User: How does a nanobody grip a site made largely of loops, where exposed backbone needs hydrogen-bond partners and charged side chains lie among greasy ones? The target is a DUF4258 domain-containing protein from Chloroflexota.

Target sequence: MSSGEADYTAAVISSHASVEMARRRVSEAAVRAVLANPGRRELVRTGRVVLTSLGEPGPSGRAYVLRVFVDADRSPMVVVTVYRSSKIGKYWSKP

Starting nanobody: DVQLQASGGGSVQAGGSLRLSCVASQNIDDDWLLGWYRQVPGSQRERVALIHGDAIQYAGSVEGRFTISRDNAKNSIYLQMNNLKPEDSAVYYCRASYGGNYWGQGTQVTVSS

Reply: It has to match polar groups while covering nonpolar surface. In the starting model, CDR2 meets target N37, L54, I88 and W92, CDR3 follows the target loop from P57 to G61, and binder Y37, R47 and R95 surround target E56. All structures and binding effects here are computed estimates, untested by experiment.

Numbering runs sequentially along each chain, without an antibody scheme. Each step mutates the baseline, the best binder so far.

User: What does A55Y/I56V do in CDR2?

Reply: It is expected to hurt badly. A55 rests against target L54 and W92, while I56 only grazes that tryptophan. The mutant cannot be placed reliably on the target. Tyrosine may be too bulky for alanine's space, though the two mutations are not separated.

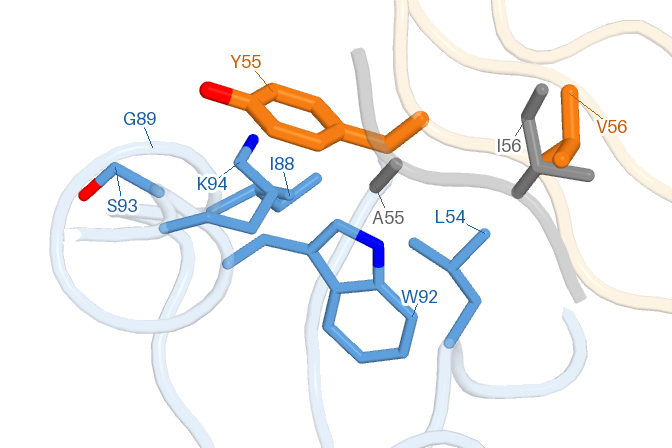
A55Y/I56V near target L54, I88 and W92, with old side chains gray, new ones orange and target residues blue. Here and below, any dashes link polar atoms that lie close in one sampled model; the text follows the consensus of the predictions, so the two can differ.

User: And D54E/N101S?

Reply: Predicted affinity decreases. In CDR3, N101 hydrogen-bonds to the backbone of target G58 and P59, and in CDR2, D54 brushes target W92. Neither replacement holds a steady contact, although binder S97 gains one with target P57. Serine may be too short to reach the loop.

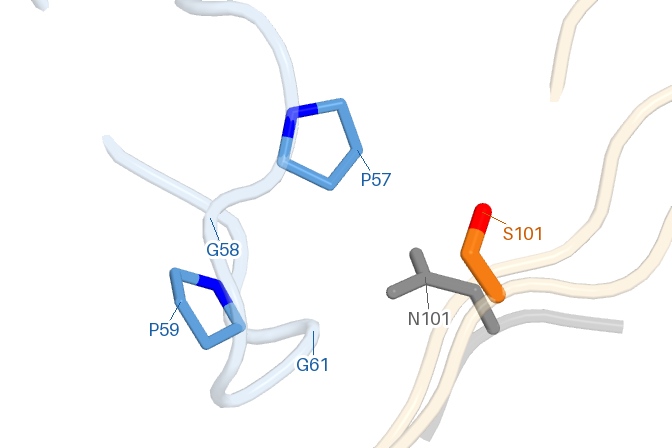
N101S beside target G58 and P59.

User: What about A55Y/R95K?

Reply: This is predicted to be severely damaging. R95 in CDR3 forms a salt bridge with target E56 and leans on target P57, but the mutant has no dependable binding arrangement. A55Y is common to this step and the first, which casts suspicion on the tyrosine.

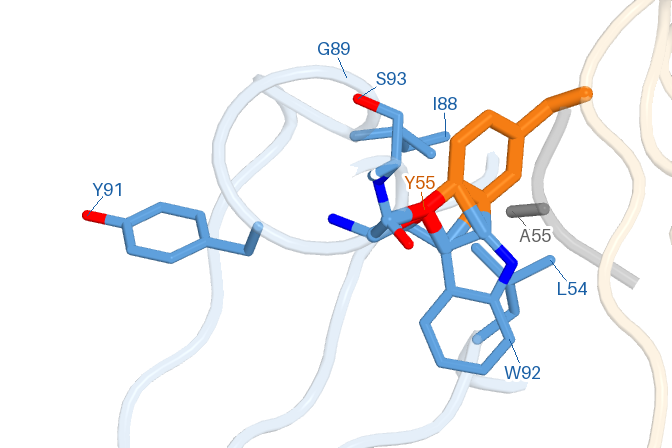
A55Y among target L54, I88 and W92.

User: How does L50R/Y58I fare?

Reply: It is far inferior by the score. In CDR2, L50 covers target L54, and the backbone of Y58 bonds to target N37. No convincing complex emerges afterward. Putting a charge against a leucine is a plausible cost, but Y58I may contribute.

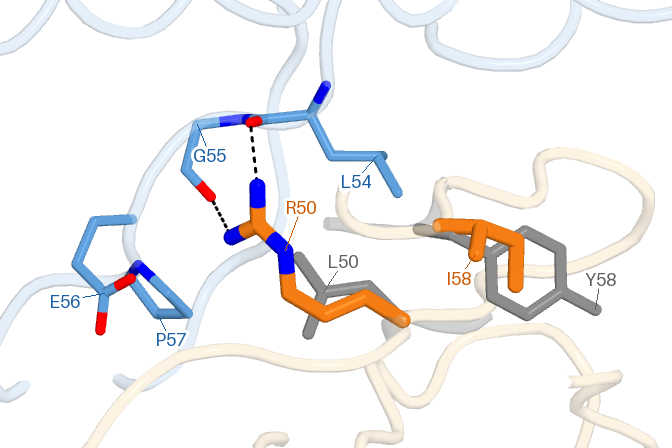
L50R/Y58I with target L54, G55 and E56.

User: What happens with L50I/G100D?

Reply: Predicted affinity decreases sharply. L50 sits on target L54, and G100 in CDR3 pairs backbone to backbone with target S60. The new contacts are too uncertain to read. Isoleucine branches closer to the main chain than leucine, and aspartate restricts a backbone more than glycine, so either could disturb the fit.

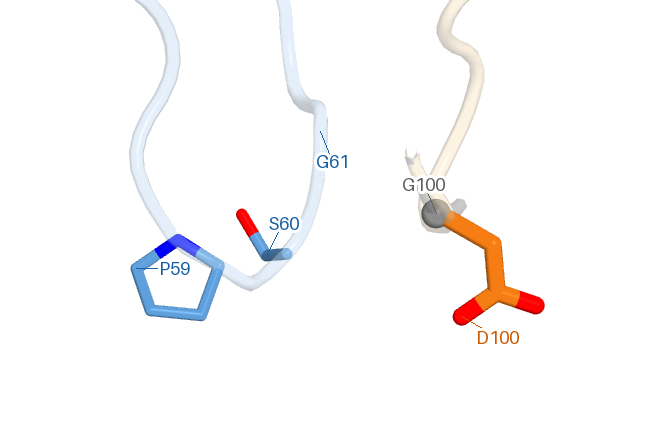
G100D near target P59, S60 and G61, with the variant overlaid on the earlier design's pose.

User: And Q57Y/A59Y in CDR2?

Reply: The pair is expected to hurt greatly. Q57 hydrogen-bonds to target S53 and to the backbone of target N37 and L54, whereas A59 hardly reaches target N37. The mutant finds no reliable placement. Glutamine's amide both donates and accepts hydrogen bonds, in a geometry that tyrosine probably cannot copy.

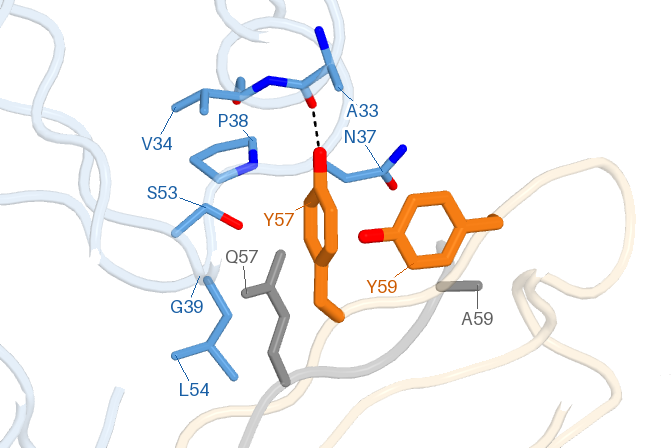
Q57Y/A59Y beside target N37, S53 and L54.

User: What does Q57H/G100Q give?

Reply: A large decrease in predicted affinity. It alters both the Q57 network and the backbone partner of target S60, and the resulting complex is uncertain. Histidine is polar, yet its ring may also be a poor substitute for the amide. G100Q could share the blame.

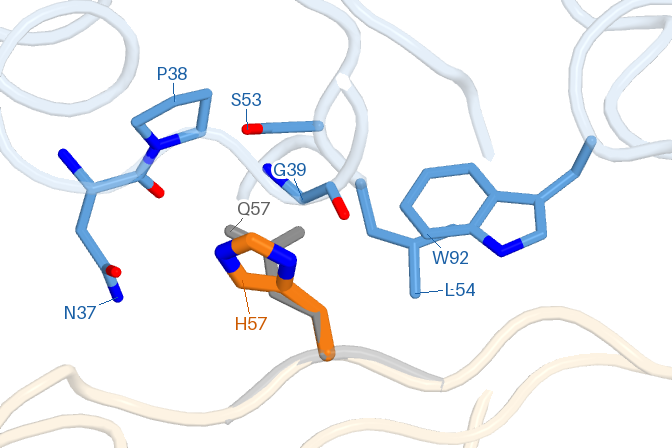
Q57H near target N37, S53 and L54, with the variant overlaid on the earlier design's pose.

User: How about I56L/G99R?

Reply: It is predicted to be tolerated, with essentially no change, so the starting design remains the baseline. L56 grazes target W92 as isoleucine does. In CDR3, R99 gives up glycine's backbone bond to target S60 and only skims that residue, which suggests this bond is dispensable.

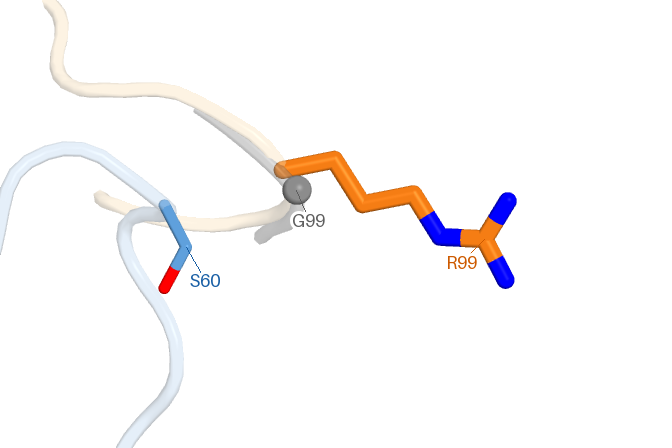
G99R next to target S60.

User: And H52Y/G99D?

Reply: Predicted affinity increases, and both mutations enter the baseline. In CDR2, Y52 lies against target A63 and I88, as histidine does. D99 loses the backbone bond to target S60, but its neighbor Y98 gains one with target G61. Better nonpolar coverage or a resettled CDR3 could explain the gain, and neither mutation is tested alone.

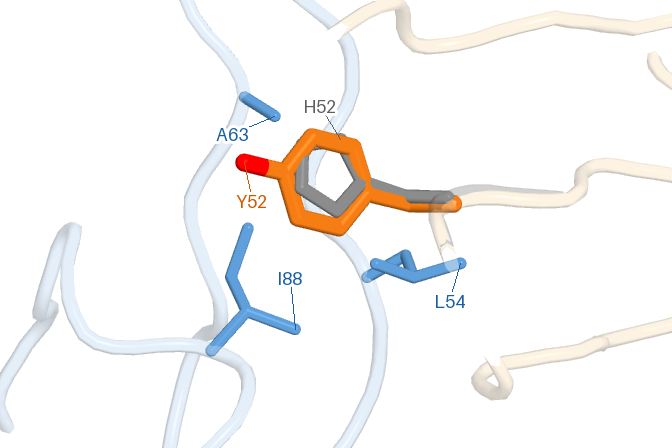
H52Y among target L54, A63 and I88.

User: What does A59Y/S97N do?

Reply: It is predicted to be highly damaging. S97 in CDR3 nestles against target P57 and G61, while A59 is at the edge of the interface by target N37. Both replacements are larger and may crowd the target, but there is no trustworthy complex in which to check that.

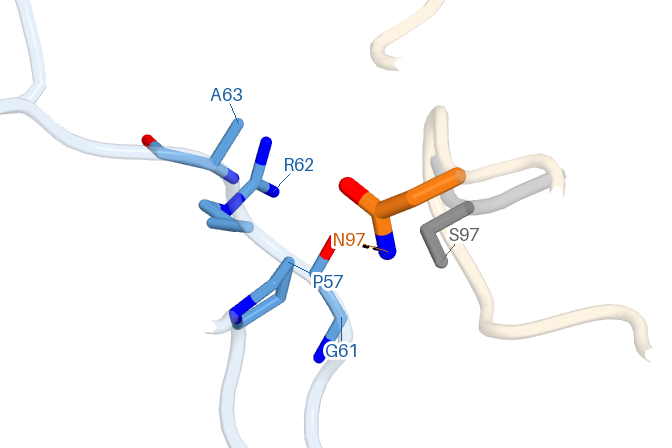
S97N beside target P57 and G61.

User: And D54Q/R95Y?

Reply: By the score, it is far inferior. D54 makes only glancing contact with target W92, whereas R95 pairs with target E56. The mutant's position on the target is unresolved. Tyrosine cannot form a salt bridge, so the missing positive charge is a likely cause.

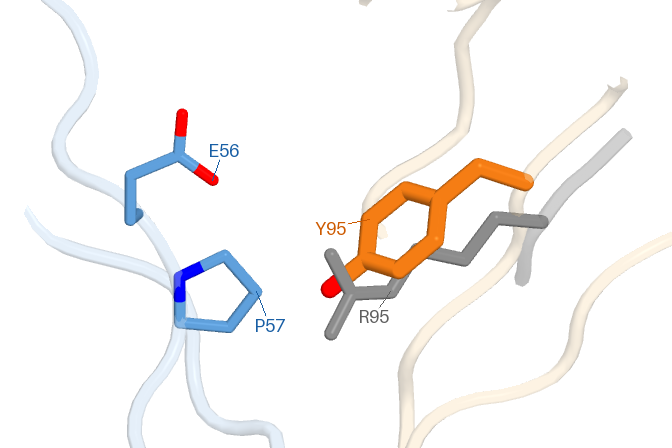
R95Y near target E56 and P57.

User: What comes of Y52I/R95K?

Reply: It is expected to help and becomes the baseline, retaining D99. I52 keeps the contact with target I88 and trades target A63 for L54, plausibly a good match among aliphatic side chains. K95 preserves the salt bridge with target E56 but leaves target P57. Binder A55 also loses target L54, and N101 loses its bond to target P59, so a better design need not have more contacts. The credit cannot be divided, but lysine's acceptability here points further toward A55Y as the trouble in A55Y/R95K.

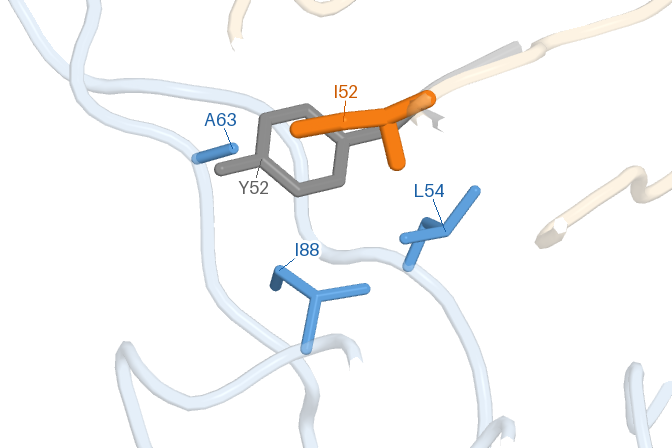
Y52I with target L54, A63 and I88.

User: How does A55V/S97A compare?

Reply: It is inferior by the score. V55 reaches target L54 and I88 as well as alanine's partner, target W92. A97 keeps target G61 but loses target P57. The added contacts may reflect crowding, or the loss of serine may outweigh them.

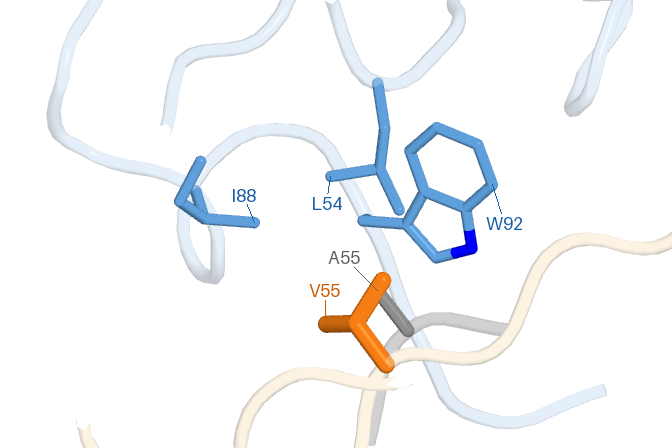
A55V among target L54, I88 and W92.

User: And A55M/G100H?

Reply: Predicted affinity decreases steeply. M55 touches target I88 in addition to W92, and H100 retains the backbone bond to target S60. Elsewhere, binder Q57 loses its bond to the backbone of target N37. The longer methionine may nudge CDR2 out of alignment, though a cost from histidine remains possible.

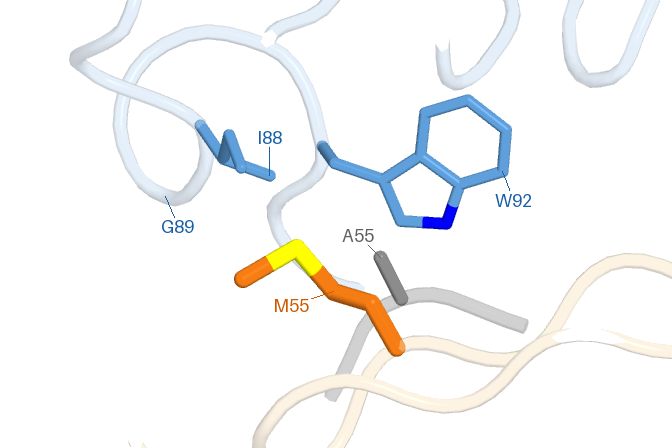
A55M beside target I88, G89 and W92.

User: What about I52V/D99V?

Reply: This step is expected to hurt considerably. V52 still meets target L54 but no longer reaches target I88, while binder A55 regains target L54. V99 is as peripheral to target S60 as aspartate. Shorter reach at position 52 may matter, as may an exposed valine at 99, but these modest contact changes do not fully explain so large a drop.

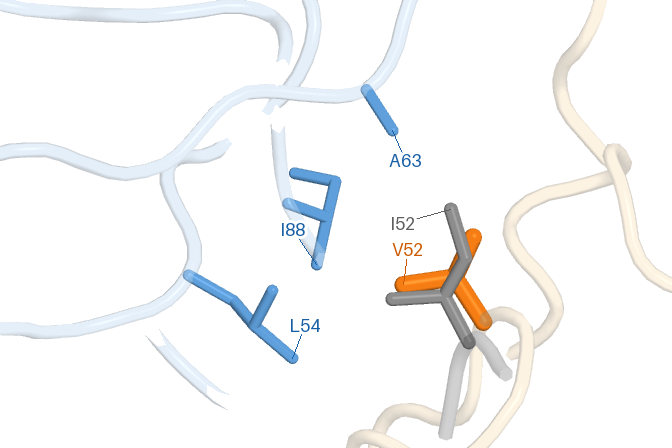
I52V near target L54, A63 and I88.

User: What is the effect of L33V/G100K?

Reply: It is predicted to be damaging. In CDR1, V33 keeps leucine's contacts with target P57 and A63. K100 loses the backbone bond to target S60, and binder Y98 loses its own to target G61. CDR2 gains contacts, I52 with target A63 and both A55 and Q57 with target L54, but these apparently do not offset a loosened CDR3.

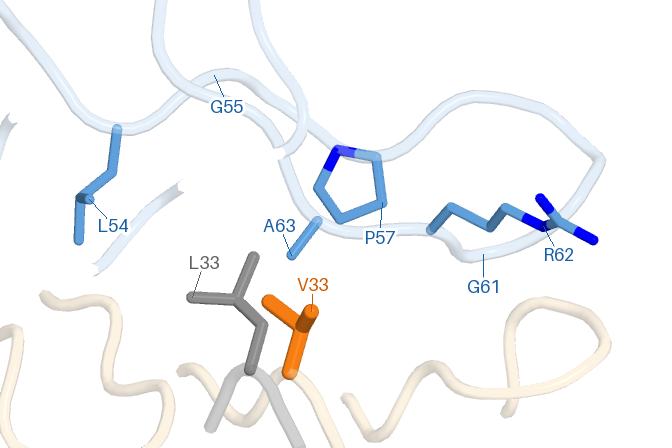
L33V beside target P57 and A63.

User: And I52G/A55V?

Reply: A major decrease in predicted affinity follows. Glycine removes the side chain that spans target L54 and I88, while valine adds bulk by target W92. No credible complex results. This fits a need for substantial nonpolar surface at position 52, although A55V is also suspect.

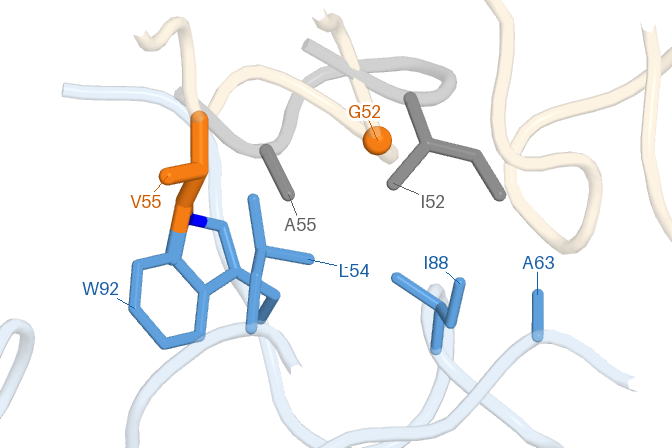
I52G/A55V with target L54, I88 and W92.

User: How does L33W/N101V turn out?

Reply: It is much inferior by the score. W33 keeps target P57 and A63 and adds target L54 and G55, while binder S97 gains a bond to the backbone of target G61. However, V101 cannot make asparagine's side-chain bond to target G58. That loss, or strain from the large indole, may outweigh the additions.

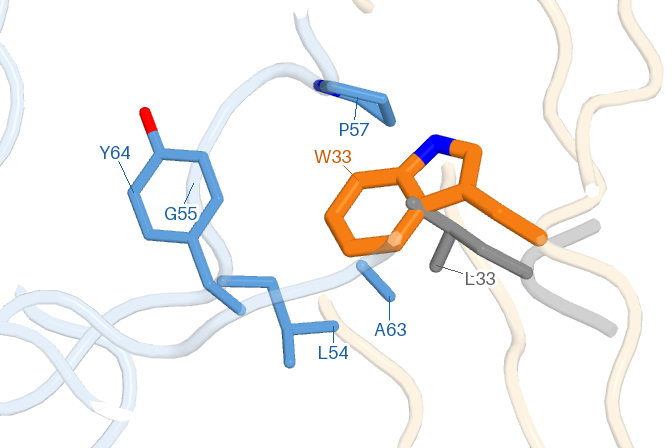
L33W among target L54, G55, P57 and A63.

User: What does A55Y/I56T do?

Reply: It is expected to hurt severely. A55 lies against target W92 and I56 just brushes it, while the mutant has no reliable placement. Tyrosine at 55 fares badly with every partner mutation tried, which strengthens the inference that it is too large.

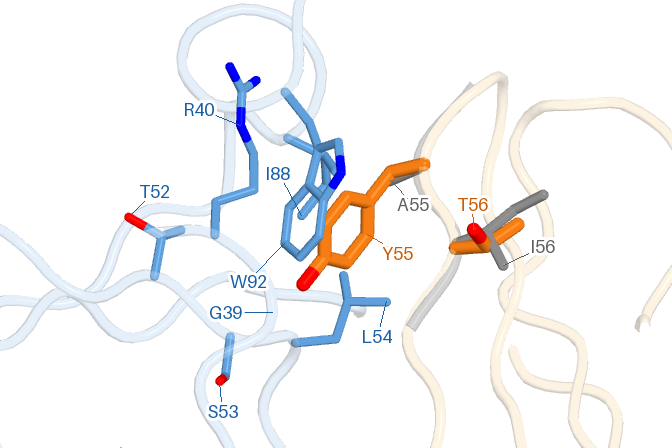
A55Y/I56T near target L54, I88 and W92, with the variant overlaid on the earlier design's pose.

User: Which design is best overall?

Reply: The one produced by Y52I/R95K, which differs from the start by H52I/R95K/G99D. It is far superior to the start by the score, and its predicted interface carries moderate confidence.

Final nanobody: DVQLQASGGGSVQAGGSLRLSCVASQNIDDDWLLGWYRQVPGSQRERVALIIGDAIQYAGSVEGRFTISRDNAKNSIYLQMNNLKPEDSAVYYCKASYDGNYWGQGTQVTVSS

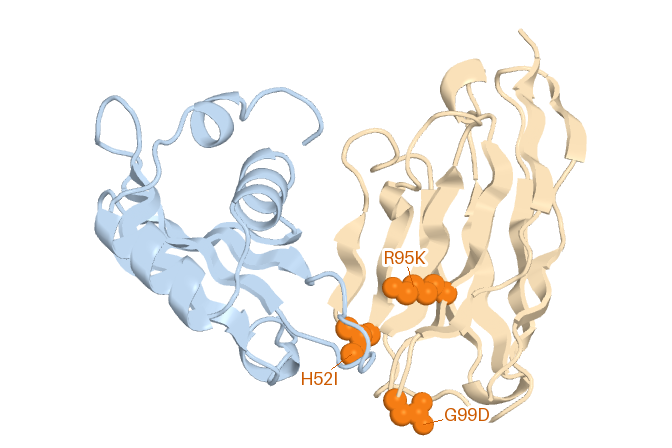
The whole final complex, with the target pale blue, the binder pale orange and the H52I/R95K/G99D side chains as orange spheres.

User: So what does this target want from a binder?

Reply: The predictions favor a closely fitted nonpolar patch flanked by polar contacts, though paired mutations make each positional preference an inference. The patch uses L50 on target L54, an isoleucine at 52 spanning target L54 and I88, a small alanine at 55 against target W92, and L33 on target P57 and A63.

Target E56 is best served by a positive side chain at binder position 95, lysine or arginine, alongside framework Y37 and R47, which are never varied. Amides at binder Q57 and N101 suit the exposed target backbone. Along the target loop, the favored CDR3 keeps a compact S97 and a glycine at 100, with the Y98 and G100 backbones bonding to target G61 and S60. Binder position 99 appears to accept either charge.

The predictions argue against enlarging binder positions 55 or 97, shrinking 52 below isoleucine, removing the charge at 95, or replacing L50, Q57, G100 or N101. They also discourage adding bulk merely to touch more of the target, especially when existing hydrogen bonds are lost.